# Designing a minibinder for a STAS/SEC14 domain

The target is a STAS/SEC14 domain-containing protein from Myxococcia.

Target sequence: MFIEGTDHDEGVVVWIFAGETNDDADYRAYCESITRFERMTSERKRVAVLVVDPSSPMPNARWRREIADRSRNIRPNTIFVLVGNAVARGVATAINWIRPPTYEMRTAASFLDALALAEASTGRPLPRLRELHDEARERIRARGA

Starting binder: SAVESTLRFLDRVGTEEARRLAELFKEIVSGLESPSDKAQFARQFKILAKPELLGVDVDEDDD

Predicted structure:
Amino acid sequence: MFIEGTDHDEGVVVWIFAGETNDDADYRAYCESITRFERMTSERKRVAVLVVDPSSPMPNARWRREIADRSRNIRPNTIFVLVGNAVARGVATAINWIRPPTYEMRTAASFLDALALAEASTGRPLPRLRELHDEARERIRARGA
Amino acid sequence: SAVESTLRFLDRVGTEEARRLAELFKEIVSGLESPSDKAQFARQFKILAKPELLGVDVDEDDD
Repeated sequence: MFIEGTDHDEGVVVWIFAGETNDDADYRAYCESITRFERMTSERKRVAVLVVDPSSPMPNARWRREIADRSRNIRPNTIFVLVGNAVARGVATAINWIRPPTYEMRTAASFLDALALAEASTGRPLPRLRELHDEARERIRARGA
Repeated sequence: SAVESTLRFLDRVGTEEARRLAELFKEIVSGLESPSDKAQFARQFKILAKPELLGVDVDEDDD
């Protein structure tokens, strides 16, 4: 399943892929959220944290292509942190080597590590990022994921 | 093994790009602790590398 948390004024988004399966609606929602994130008007360095739970599958070729297409439009004044296990982080490293992003791209083993990286990169505290993450996790628990 | 299969695939392509991808692959694999993680990464790496080297997308690789 896919859950997002967004704060337009703070220029932050949290994306979570949780559970063992994702359907087309999940990937569509993620792609549409990327587009909304790109269109945010905040002048501060933007923050995106993508959390991929260990059980979440790799997207198929169609959705990998669509995600890549949408991600090309992410503005350079952005830090993007992927949170995942060692395999997910290795895959992200390979993608970044093959197709270097125009924005700052990092990986982390945990959300707290990702928060620390984002705070260092932006030079500001990001309490909204933690709040959005905790709210999204509560929503996932309520849905039985 | 999935690691050997991916290395063989890259060797068969034989281009300079494939050689550079093989070095990246080896570096990442060397940083993974468990054989299970190495195998899972190797399978996913081949899926990502094929369209870059051959110009086709696949969801799953045959060994």

All structures and binding effects here are model predictions, and experiments might show something different.

## Binder helices 1 and 2

Q: Each design is built on the best so far, called the reference, beginning with the starting binder. What does the replacement T6V do in helix 1?

A: It brings a large predicted loss. Neither Thr6 nor Val6 holds a steady contact with the target, yet the pose shifts and binder Gln44 leaves target Val91. The effect seems indirect, and the contacts do not reveal its cause.

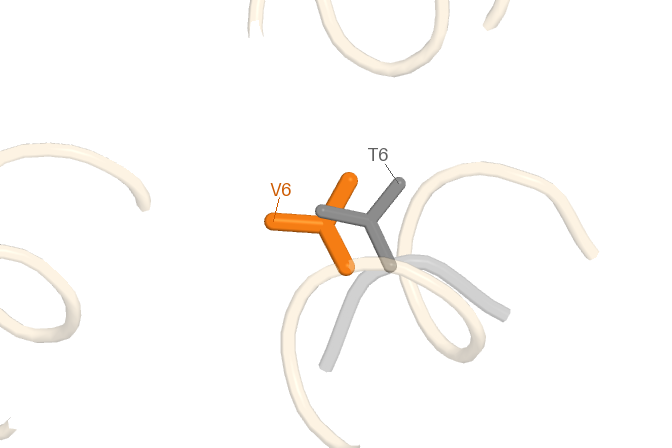
T6V, with the old side chain in gray and the new in orange; target residues, blue in the close-ups, are too distant to appear here. These views use one predicted model apiece and draw its polar contacts as dashes; the text follows the consensus of the predictions, so the two can differ.

Q: How does R20E fare in helix 2?

A: Computed binding goes down sharply. Glu20 still touches target Trp97, as Arg20 does, but the chemistry differs. A carboxylate on a shorter chain is probably a poor neighbor for the electron-rich indole ring.

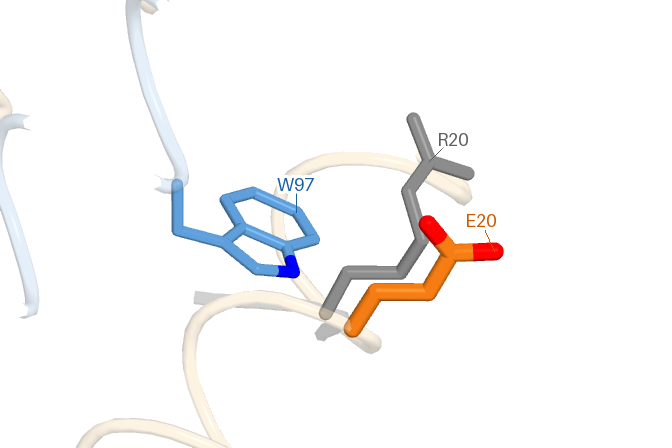
R20E beside target Trp97.

## Around target residues 86 to 91

Q: What follows from F41S in binder helix 3?

A: The predicted loss is large, and the design has no reliable placement on the target. Phe41 covers target Gly90 and Val91. Glycine leaves room for a broad ring, and a small, polar serine probably leaves that space unfilled.

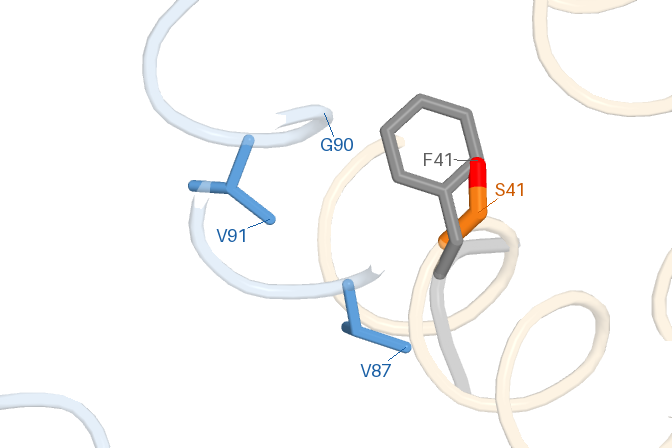
F41S overlaid on the reference pose, with target Val87, Gly90 and Val91.

Q: What about L32I, in the loop after helix 2?

A: This replacement is predicted to strengthen binding, and the design becomes the reference. Both side chains touch target Ala86. Isoleucine branches closer to the backbone, which may improve the fit or steady the loop.

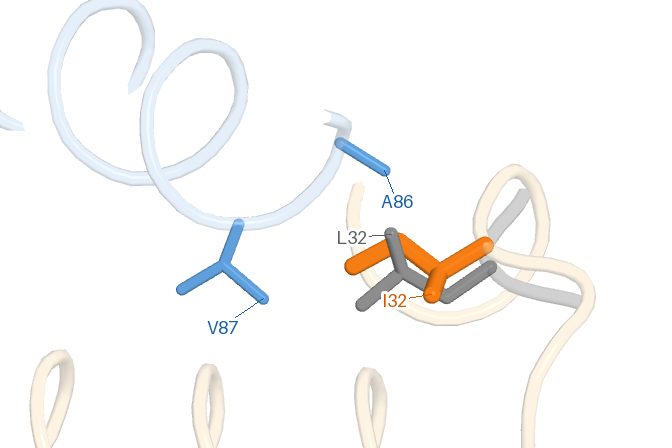
L32I with target Ala86 and Val87.

Q: What is the effect of F41L?

A: Computed binding falls steeply. Leu41 keeps the contacts with target Gly90 and Val91, but binder Leu24 and Ile28 both lose target Ala94. Together with the serine result, this suggests that the ring's size and shape matter, perhaps by supporting the neighboring helix.

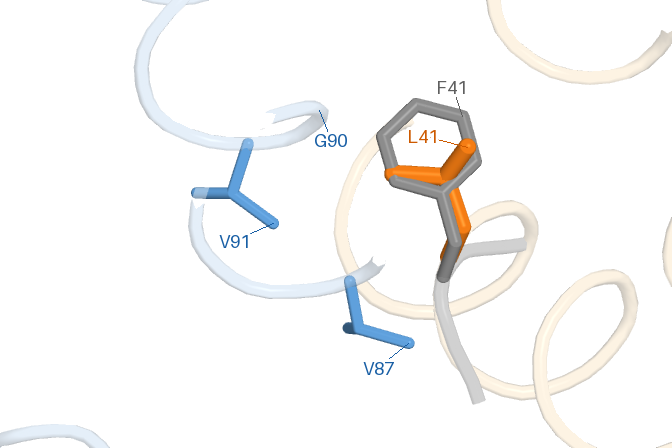
F41L with target Val87, Gly90 and Val91.

Q: How does Q44R in helix 3 compare?

A: It gives a predicted gain, so Arg44 joins Ile32 in the reference. Like glutamine, arginine lies against target Met58 and Val91, and no new salt bridge appears. Its longer chain may cover these nonpolar residues better while its charged tip stays in water.

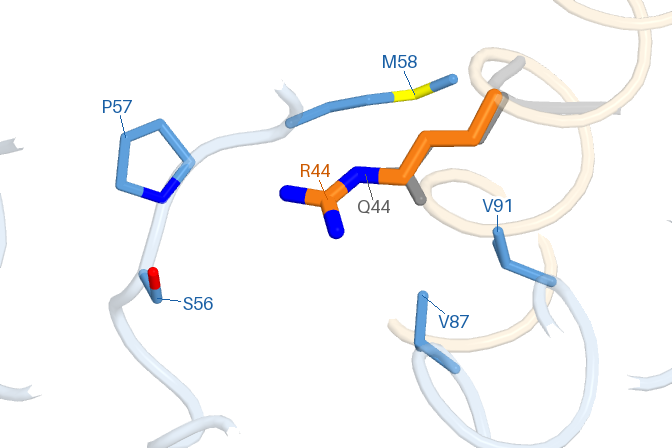
Q44R with target Pro57, Met58, Val87 and Val91.

Q: What happens with I32F?

A: Binding is predicted to weaken greatly, and the design's position on the target becomes uncertain. Ile32 rests against target Ala86. Since leucine also fits there, the rigid ring may simply be too bulky.

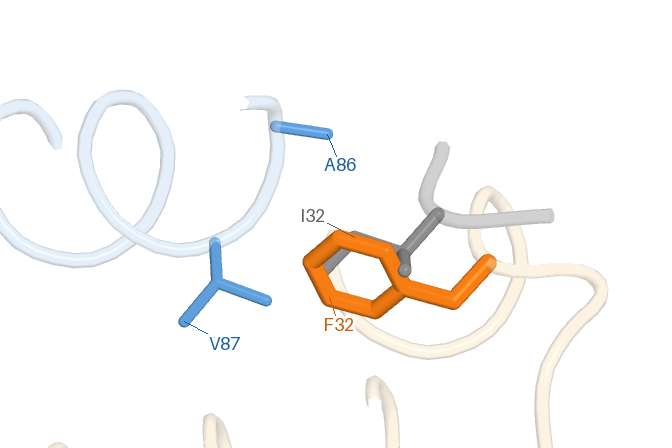
I32F with target Ala86 and Val87.

## The binder's N-terminus and the target's nonpolar face

Q: What does A2P do at the start of helix 1?

A: Computed binding is essentially unchanged, and the reference keeps Ala2. Neither residue has a lasting target contact. Proline is often tolerated in a helix's first turn, where its missing amide hydrogen costs little.

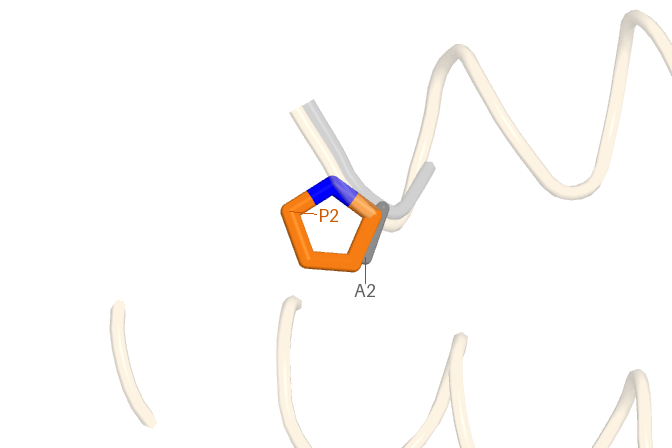
A2P, with no target residue near enough to draw.

Q: How does I28Y in helix 2 turn out?

A: A large predicted loss follows, with no dependable bound arrangement. Ile28 sits against target Gly90, Thr93 and Ala94. These small residues let the helices approach closely, probably leaving too little room for tyrosine.

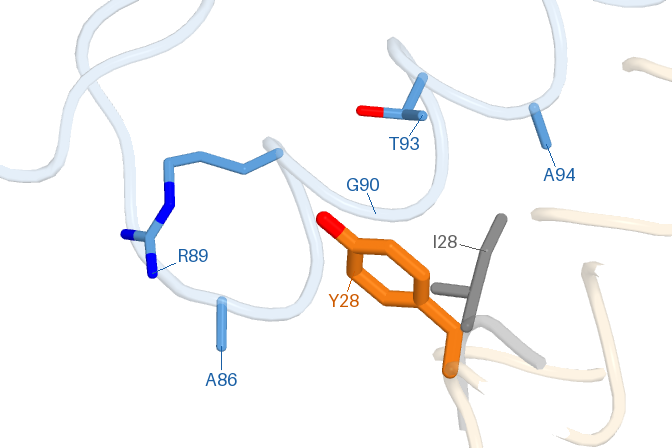
I28Y with target Gly90, Thr93 and Ala94.

Q: Where does R44L leave the design?

A: Computed binding goes down. Leu44 still meets target Met58 and Val91, but binder Ile32 comes away from target Ala86. Greater hydrophobicity is not enough here, and arginine's reach and flexibility may explain its advantage over both leucine and glutamine.

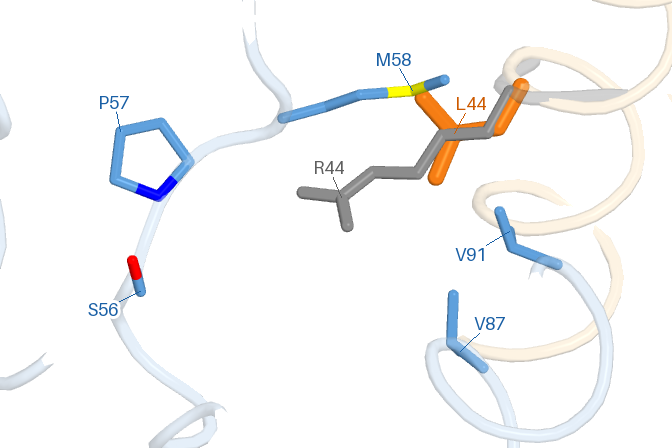
R44L with target Pro57, Met58, Val87 and Val91.

Q: What comes of I28L?

A: It is predicted to weaken binding substantially. Leu28 retains target Gly90 and Thr93 but loses Ala94. Binder Ile32 also leaves target Ala86, while binder Phe41 picks up target Val87. As even an isomer disturbs the packing, this position appears to depend on shape as well as size.

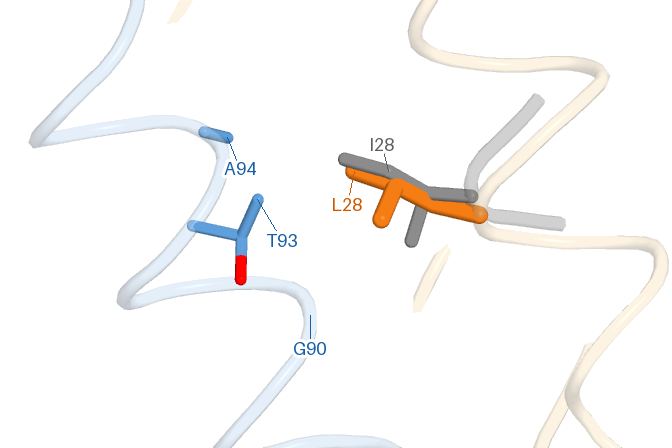
I28L with target Gly90, Thr93 and Ala94.

Q: What is the result of L48Q in helix 3?

A: The result is a large predicted loss. Gln48 keeps leucine's contacts with target Met58 and Ile95 and adds Val91, and binder Phe41 gains target Val87. However, binder Ile28, Ile32 and Arg44 lose target Ala94, Ala86 and Val91, respectively. A polar amide probably pays a price for leaving water to enter this oily patch, and the added contacts do not compensate.

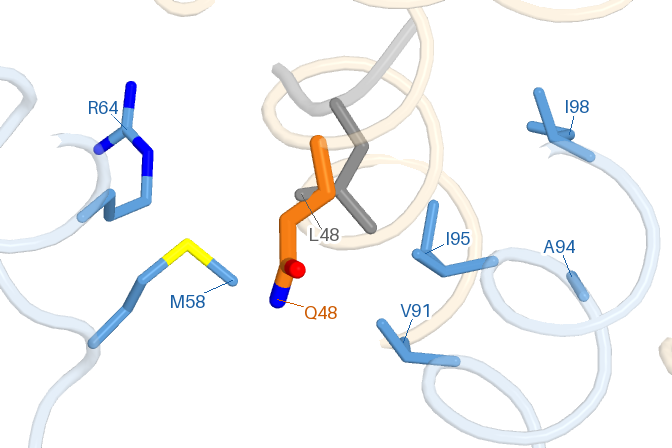
L48Q with target Met58, Val91 and Ile95.

## The Trp97 patch, the binder's loop and helix 3

Q: How does R20L affect the design?

A: Computed binding stays about level, so the reference retains Arg20. Leucine contacts target Trp97 just as arginine does. A positive charge therefore seems unnecessary, and the earlier glutamate result more likely reflects its negative charge or scant nonpolar surface.

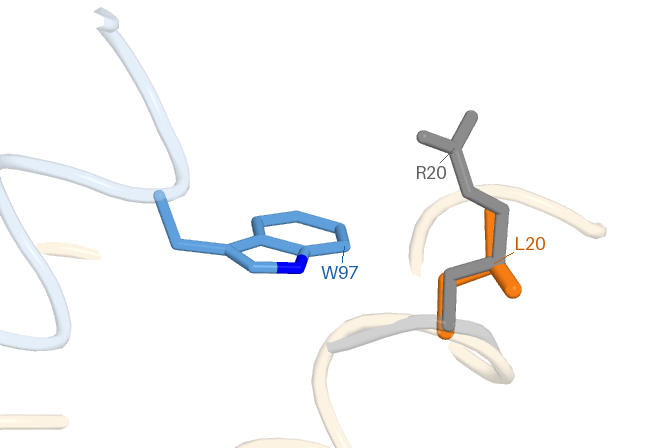
R20L beside target Trp97.

Q: What does L24H do, a turn further along helix 2?

A: Computed binding drops a long way. Leu24 touches target Ala94 and Trp97, whereas His24 reaches only Trp97. Binder Arg20 and Leu21 lose that tryptophan, and binder Ile28 meets it instead. The flat, polar imidazole seems to rearrange a cluster that leucine helps hold together.

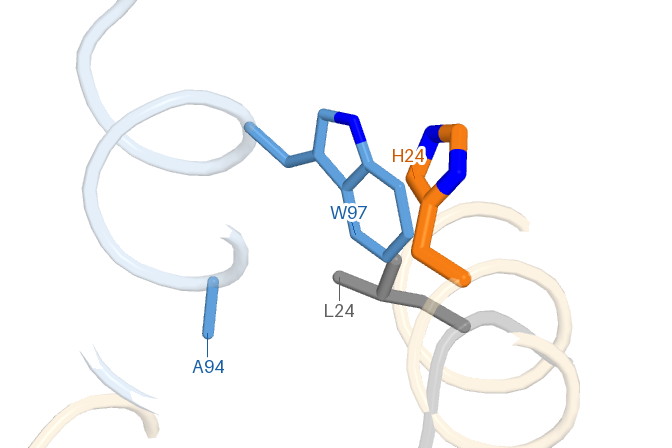
L24H with target Ala94 and Trp97.

Q: What is the outcome of I32K?

A: The design suffers a large predicted loss and cannot be placed on the target with confidence. Target Ala86 offers Ile32 a methyl group to lean on, but nothing to balance lysine's charge. All the variants here are consistent with a preference for a compact aliphatic side chain.

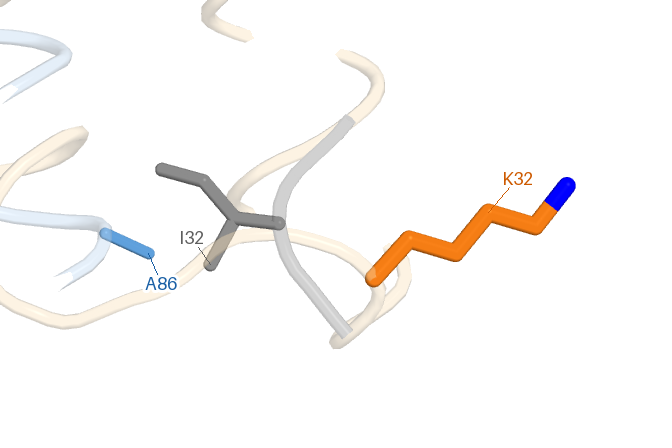
I32K overlaid on the reference pose, with target Ala86.

Q: How does P51S in helix 3 fare?

A: Computed binding goes up, and Ser51 is carried forward. Neither residue steadily touches the target, so direct contacts do not explain the gain. Removing proline may relax the helix next to binder Glu52, which meets target Ile98 and Arg99.

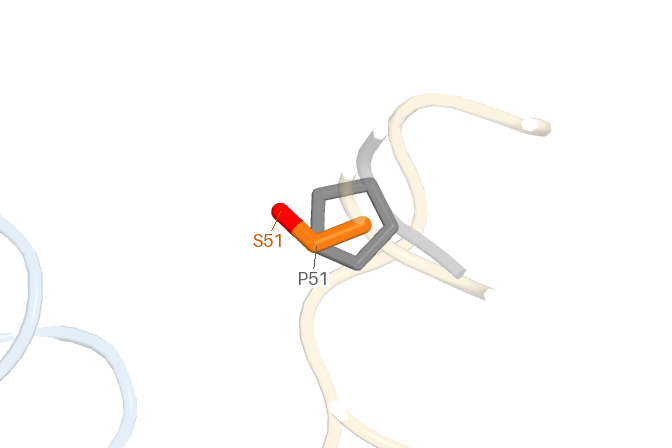
P51S, with no target residue near enough to draw.

## The whole interface

The best design carries L32I + Q44R + P51S. It shows a large predicted gain over the starting binder, and its interface is modelled with confidence.

Final binder: SAVESTLRFLDRVGTEEARRLAELFKEIVSGIESPSDKAQFARRFKILAKSELLGVDVDEDDD

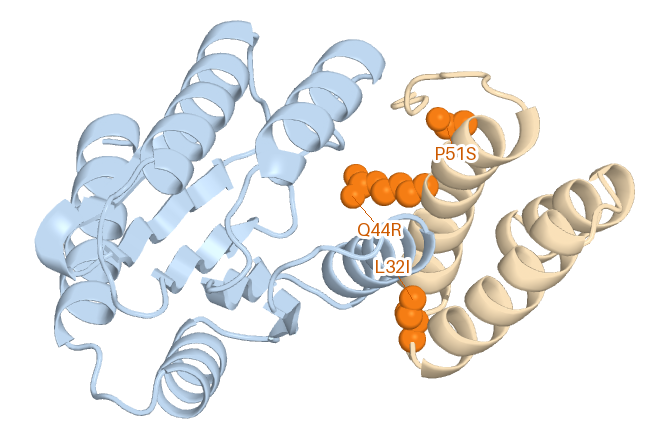
The final complex, with the target in pale blue, the binder in pale orange and the replaced side chains as orange spheres.

The predictions favor closely fitted nonpolar side chains along the target helix from Ala86 to Ile98. On the binder, that means isoleucine at 32 against target Ala86, isoleucine at 28 against Gly90, Thr93 and Ala94, and phenylalanine at 41 over Gly90 and Val91. Leucine suits position 24, beside target Ala94 and Trp97, and position 48, beside Met58 and Ile95. Arginine does best of the residues tried at 44, over target Met58 and Val91, while either arginine or leucine serves at 20, next to Trp97.

Other contacts persist, though no replacement tests them. Binder Leu21 meets target Trp97 and Ile98, Phe45 meets Ala94, and Asp37 and Gln40 meet Val87. Binder Glu52, Asp57 and Asp59 form salt bridges with target Arg99, Arg65 and Arg64, respectively, suggesting that acidic side chains suit this edge.

The predictions disfavor aromatic rings at binder positions 28 and 32, polar replacements at 24, 32, 41 and 48, and glutamate at 20. Even leucine is a poor substitute at 28, 41 and 44. Away from the direct contacts, they favor threonine over valine at 6 and serine over proline at 51.